# Substitutions in a minibinder against a DUF3127 domain-containing protein

The target is a DUF3127 domain-containing protein from Caudoviricetes.

Target sequence: MELNVKIHSIGQTQNVSDKFSKREFVVETQEEYKQYLLLQVTKDKCGLLDSYKVGQEVKVSLNLRGRLWTNPEGVEKCFNTLECWKISNDSETSNLSSEPTSTQQATAPSGDDSGLPF

Starting binder sequence: DNDDIMLNFFEAEEVMEDYAEERGLKGKKRRKFRRKFERLLGENKGEEISLAEFRAILKKAEA

Predicted complex (target, then binder):
Amino acid sequence: MELNVKIHSIGQTQNVSDKFSKREFVVETQEEYKQYLLLQVTKDKCGLLDSYKVGQEVKVSLNLRGRLWTNPEGVEKCFNTLECWKISNDSETSNLSSEPTSTQQATAPSGDDSGLPF
Amino acid sequence: DNDDIMLNFFEAEEVMEDYAEERGLKGKKRRKFRRKFERLLGENKGEEISLAEFRAILKKAEA
């Protein structure tokens, strides 16, 4: 899954064990209703962020990971993680979009506002 | 510092499996360890645990 985002914050690499490191970063979606997404890179991918800065627009390639787990009380929970495995500097691709931006939400559909007698 | 590192379930599971492999846990011992780890992990109602909590759970699961 690929997404065009702006980097909001970049965390430091955290060494969990000799074999496992992780690095978290927060991005914002490039749409009117901004969403903030917590992304992570692990292991040798932690260095990907060394070439990027806060405020930079990038394309991220994500693995959407999810797990169902039932606790001892019998309650099922679903946990999701956005794992980033590639970052590139071509955020302005024409192959967007996860939503039909032209249909959305405008504060009023422009046509309606144009139709208002003001 | 390092003990304040937070792990989600995927990270905790991956590091737990690495730990079990390094300890040479196999067969019934590994399944018992994993089951106990998962039970103790599930008693944490948050989405993440600290590295300190993670290590405590490992010790309990291996005991």

All structures and changes in binding described here come from computation, not measurement.

Round 1. Lys45Glu reverses a charge in a binder loop. The starting design, the first parent, cannot be placed reliably on the target, so Lys45 has no assignable contacts. Given this substitution, the variant is expected to roughly equal the parent in binding. Its placement is also uncertain, and the parent is retained.

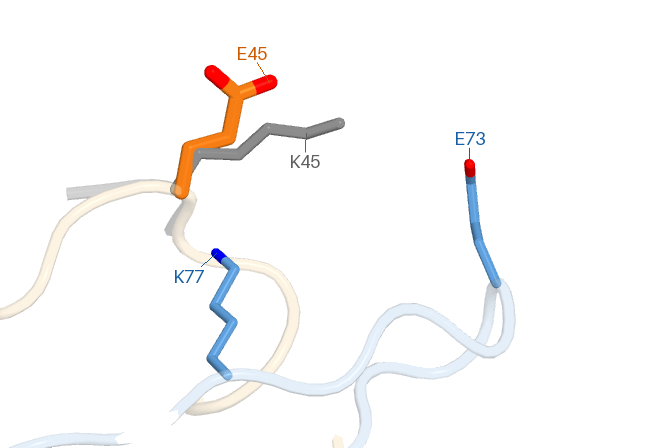
Binder Lys45Glu with target Glu73 and Lys77, showing the old side chain in gray, the new one in orange and target residues in blue. These views use one predicted model apiece and draw its polar contacts as dashes; only those that persist from model to model count as bonds in the text.

Round 2. Arg55Lys exchanges one basic side chain for another in binder helix 3, where the arginine has no established partner. The substitution is predicted to be binding-neutral. No definite binding mode emerges, and it is not kept.

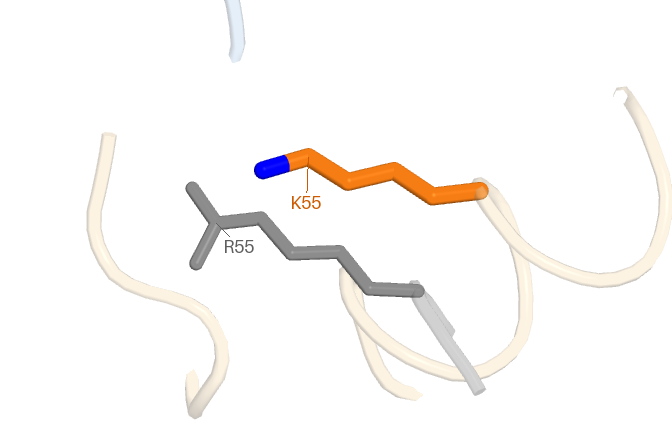
Binder Arg55Lys, with no target residue near enough to draw.

Round 3. Met6Pro replaces a flexible residue with undetermined contacts in the binder's N-terminal loop. With this variant, binding is expected to stay about level with the parent. The Pro6 backbone hydrogen-bonds to target Lys22, but such a bond need not depend on the side chain. The parent stands.

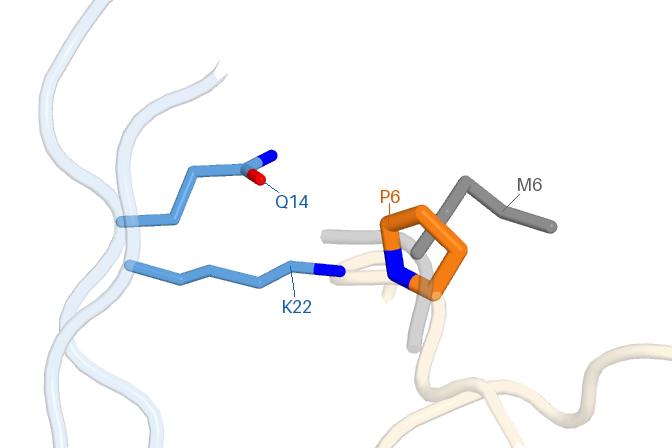
Binder Met6Pro with target Gln14 and Lys22.

Round 4. Ile5Val/Leu7Ala/Glu14Asp/Glu22Leu trims hydrophobic residues in the binder's N-terminal loop, shortens one helix 1 acid and removes another. None has a known partner in the parent. If these substitutions are introduced, the predicted verdict is essentially no change in binding. The complex remains poorly defined, and the set is dropped.

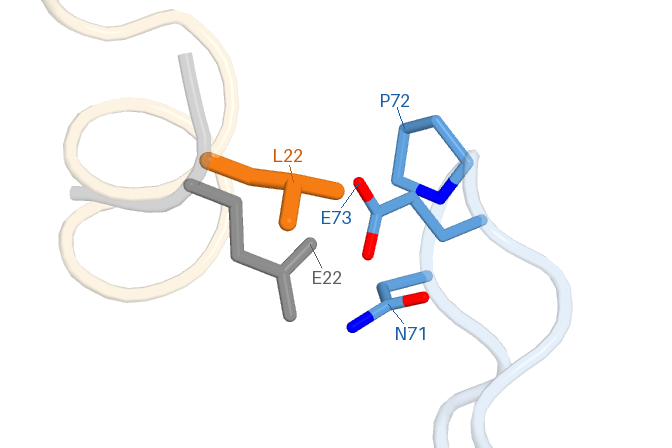
Binder Glu22Leu with target Asn71, Pro72 and Glu73, with the parent superimposed on the variant's pose.

Round 5. Leu7Trp puts a large aromatic ring in the binder's N-terminal loop, replacing a leucine whose contacts are unresolved. With tryptophan there, the binder is predicted to end up binding worse. The variant has no dependable interface to explain the loss, and Leu7 stays.

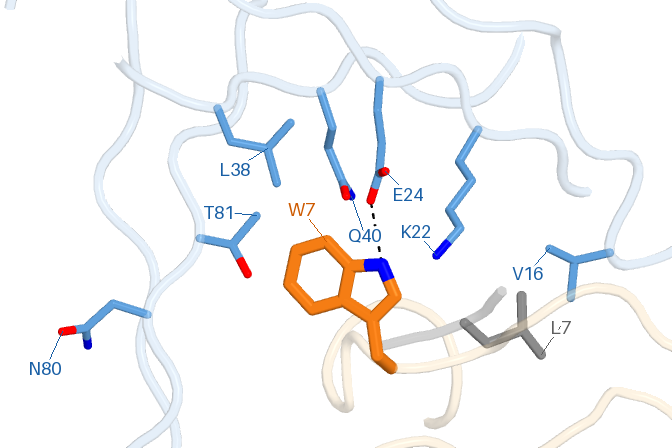
Binder Leu7Trp with target residues including Val16, Lys22, Leu38 and Gln40.

Round 6. Ile5Glu/Phe9Leu/Val15Met/Arg39Glu adds acids to the binder's N-terminal loop and helix 2 and reshapes hydrophobic residues in helix 1, all at sites without established contacts. Given these substitutions, the variant is expected to fall short of the parent in binding. Its position on the target is uncertain, so the cause cannot be traced. None is kept.

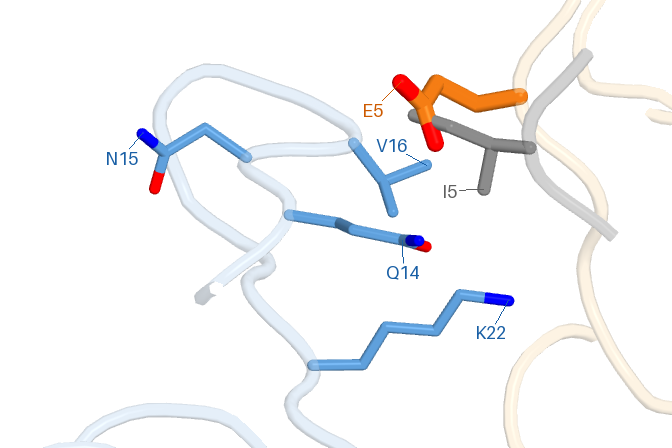
Binder Ile5Glu with target Gln14, Asn15, Val16 and Lys22.

Round 7. Glu11Asp shortens an acid in binder helix 1 by one methylene; the glutamate has no defined partner. The substitution is a predicted gain for binding. The binder now takes a definite position, with Asp11 resting against target Phe20 and Lys22, forming a salt bridge to that lysine and hydrogen-bonding to target Gln40. Since the charge is unchanged, the likely cause is geometric: the shorter, less flexible side chain may hold its carboxylate where these strand residues can meet it. This variant becomes the parent.

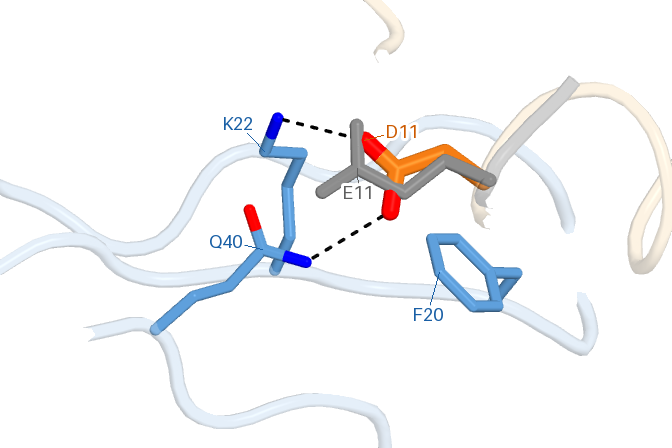
Binder Glu11Asp with target Phe20, Lys22 and Gln40.

Round 8. Glu22Lys/Lys45Glu/Ala56Arg/Ala63Gln redistributes charge on the binder. Glu22 in helix 1 forms a salt bridge with target Lys19, and Lys45 grazes target Lys77. Ala56 in helix 3 and the terminal Ala63 make no persistent contact. For this variant, binding is expected to increase relative to the parent. None of the new residues engages the target consistently, so the Lys19 bridge is lost, while binder Asn8 gains a hydrogen bond to target Thr81. That bond, or the removal of a positive charge near Lys77, may help, although Lys45Glu alone is neutral in the starting design. No single substitution can be credited, and all four are carried forward.

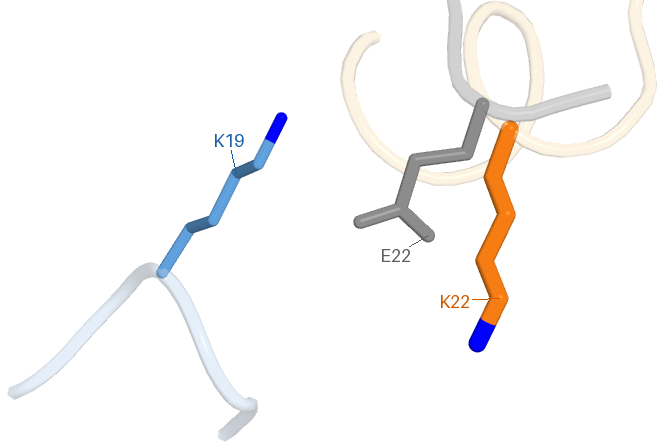
Binder Glu22Lys with target Lys19.

Round 9. Asn8Leu/Phe10Glu/Asp11Asn/Glu14Gln alters the start of binder helix 1 and the preceding loop. Asn8 bonds to target Thr81, and Phe10 lies across the target strand segments Arg65–Arg67 and Phe79–Thr81. Asp11 holds its round 7 contacts while sitting near the like-charged target Glu83, and Glu14 touches target Phe20 and pairs with Lys43. If the set is introduced, the predicted verdict is severe impairment of binding. The binder no longer has a reliable position. Replacing a well-packed ring with a carboxylate while neutralizing the salt-bridging acids probably dismantles the center of the interface, though the effects cannot be separated. The parent is retained.

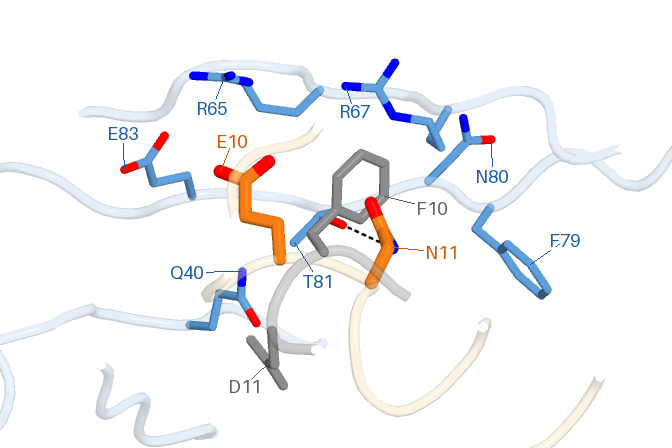
Binder Phe10Glu/Asp11Asn with target residues including Gln40, Arg65, Arg67, Phe79 and Glu83.

Round 10. Lys32Arg/Glu43Ala/Glu48Tyr/Ala52Gly spans binder helices 2 and 3 and the loop between them. Glu43 brushes target Trp69 and Pro72, and Glu48, in the loop, lies near another acid, target Glu24. Lys32 and Ala52 have no lasting contacts. With this combination, the binder is predicted to end up binding worse. Ala43 only skims Trp69, Tyr48 only skims target Glu24 and Leu38, and Arg32 and Gly52 stay unengaged, although binder Leu51 now meets target Val16. The contacts do not explain the loss; glycine may destabilize helix 3. The set is discarded.

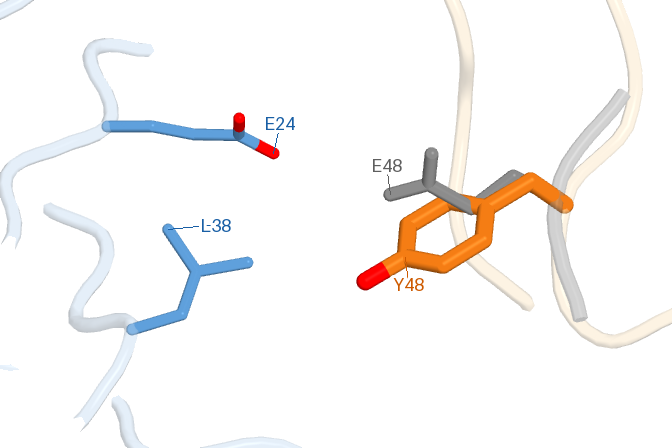
Binder Glu48Tyr with target Glu24 and Leu38.

Round 11. Leu7Tyr/Phe9Leu/Phe10Gln/Gly42Tyr relocates aromatic rings on the binder. Leu7 rests on target Val16, Phe9 on target Arg67 and Phe79, and Phe10 on the strands bearing those last residues. Gly42 in helix 2 lightly touches target Trp69 and Lys77. Given these substitutions, the variant is expected to fall far short of the parent in binding. No credible binding mode remains. Loss of the phenylalanine packing is a plausible cause, but crowding by either tyrosine could contribute. The parent stands.

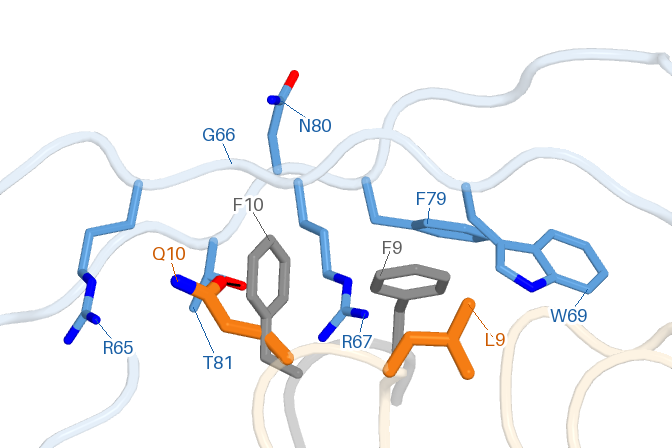
Binder Phe9Leu/Phe10Gln with target residues including Arg65, Arg67, Trp69 and Phe79.

Round 12. Asn44Leu replaces a polar residue at the end of binder helix 2 that makes marginal contact with target Lys77. The substitution is a predicted loss for binding. Leu44 finds no stable partner, and binder Phe9 loses its packing against target Arg67, while binder Glu47 gains contact with target Phe79. Asparagine often suits helix ends, so its removal may reshape the turn and disturb nearby packing. Asn44 is retained.

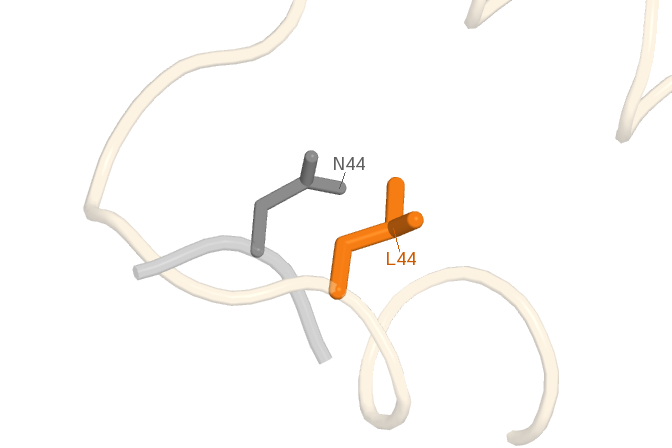
Binder Asn44Leu, with no target residue near enough to draw.

Round 13. Asp18Glu/Gly42Leu/Glu43Ala/Arg55Lys involves all three binder helices. Asp18 lies against target Lys19, Gly42 and Glu43 make glancing contacts around target Trp69, and Arg55 has no consistent partner. For this variant, binding is expected to increase relative to the parent. The binder shifts on the target: Glu18 keeps the Lys19 contact and hydrogen-bonds to target Ser17, Leu42 nestles against target Trp69 and Phe79, and Lys55 meets target Phe118. Ala43 is unengaged. Elsewhere, binder Glu14 gains a salt bridge to target Arg65, and binder Glu45 contacts Trp69 and pairs with target Lys77, while binder Glu13 loses its bridge to target Arg67. Leucine plausibly fills space beside the aromatic rings, and the longer acid may reach Ser17 more easily, but neither effect is isolated. All four substitutions enter the parent.

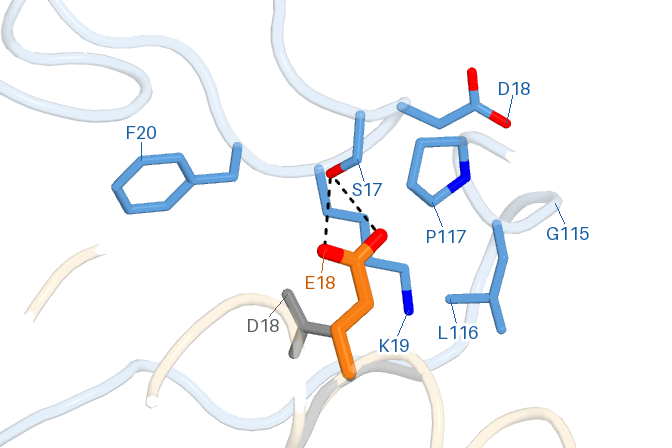
Binder Asp18Glu with target residues including Ser17, Asp18, Lys19 and Phe20, with the earlier binder superimposed on the variant's pose.

Round 14. Gly46Ala adds a methyl group in the loop after binder helix 2, where the glycine just reaches target Phe79. With alanine there, the binder is predicted to end up binding worse. Ala46 still only grazes Phe79, but binder Phe10 loses contact with target Phe79 and Asn80, and binder Glu14 loses its bridge to target Arg65. New contacts from binder Asn8, Glu13 and Glu45 to target Gln40, Arg67 and Lys77, respectively, apparently do not compensate. Glycine may permit a loop conformation that keeps helix 1 well seated, and it is retained.

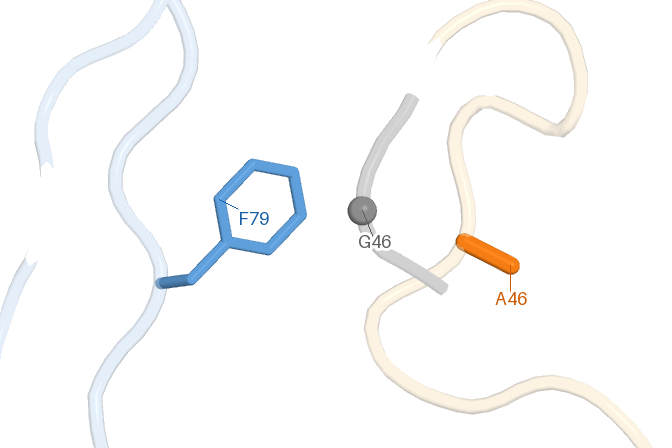
Binder Gly46Ala with target Phe79.

Round 15. Met6Val/Glu14Val/Glu18Lys/Tyr19Met changes the binder's N-terminal loop and helix 1. The Met6 backbone bonds to target Lys22, and Glu14 touches target Phe20 while bridging to Lys43 and Arg65. Glu18 engages target Ser17 and Lys19, and Tyr19 brushes target Phe118. If these substitutions are introduced, the predicted verdict is a large impairment of binding. The complex becomes ill-defined. A likely reason is that Val14 cannot form salt bridges while Lys18 brings positive charge to a basic patch, though the other substitutions may share the blame. None is kept.

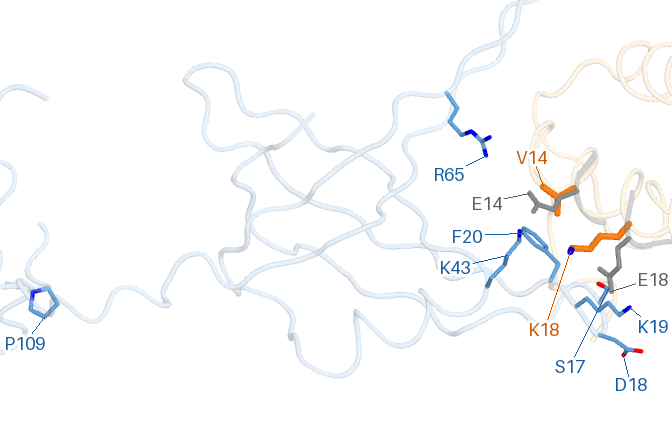
Binder Glu14Val/Glu18Lys with target residues including Ser17, Lys19, Phe20, Lys43 and Arg65.

Round 16. Ile5Tyr/Phe10Gln/Tyr19Val/Glu21Asn affects the same loop and helix. Binder Ile5 lies against target Gln14, Phe10 covers the target strands around Gly66 and Asn80, Tyr19 skims target Phe118, and Glu21 has no regular contact. Given this set, the variant is expected to fall far short of the parent in binding. It cannot be placed with confidence and is dropped. Every variant that makes position 10 polar fares similarly, which suggests that the ring is an anchor, although it is never replaced alone.

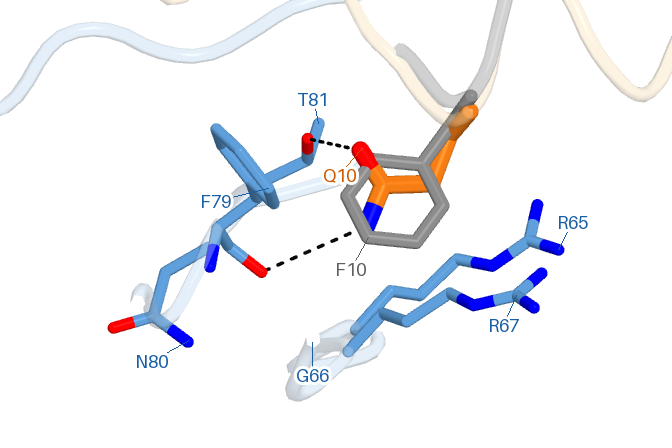
Binder Phe10Gln with target Arg65, Gly66, Arg67, Phe79, Asn80 and Thr81.

The best design overall is the round 13 variant, carrying Glu11Asp/Asp18Glu/Glu22Lys/Gly42Leu/Glu43Ala/Lys45Glu/Arg55Lys/Ala56Arg/Ala63Gln. It is predicted to bind far better than the starting design, through a confidently modelled interface.

Final binder sequence: DNDDIMLNFFDAEEVMEEYAEKRGLKGKKRRKFRRKFERLLLANEGEEISLAEFKRILKKAEQ

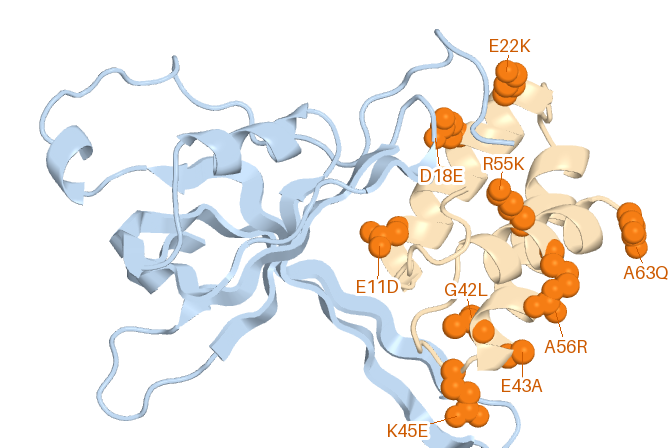
The final complex, with the target in pale blue, the binder in pale orange and side chains that differ from the start as orange spheres.

Against this target, the predictions favor a binder whose first helix presents aromatic rings beside acids. Binder Phe9 and Phe10 cover the strands around target Arg67 and Phe79. Position 11 favors aspartate over glutamate opposite target Lys22 and Gln40, the only predicted gain traced to a single substitution. Binder Glu14 suits target Lys43 and Arg65, and Glu18 suits target Ser17 and Lys19.

Around this center, the favored model places binder Leu7 and Val15 on target Val16, a hydrophobic residue at position 42 on target Trp69 and Phe79, and an acid at position 45 beside target Lys77. Binder Phe54, Lys55 and Leu58 gather against target Phe118. The predictions disfavor Asn44Leu and Gly46Ala, despite the slight contacts at those sites, and Leu7Trp in the starting design. On the evidence of combined substitutions, they most strongly disfavor making position 10 polar or removing the helix 1 acids at positions 11, 14 and 18.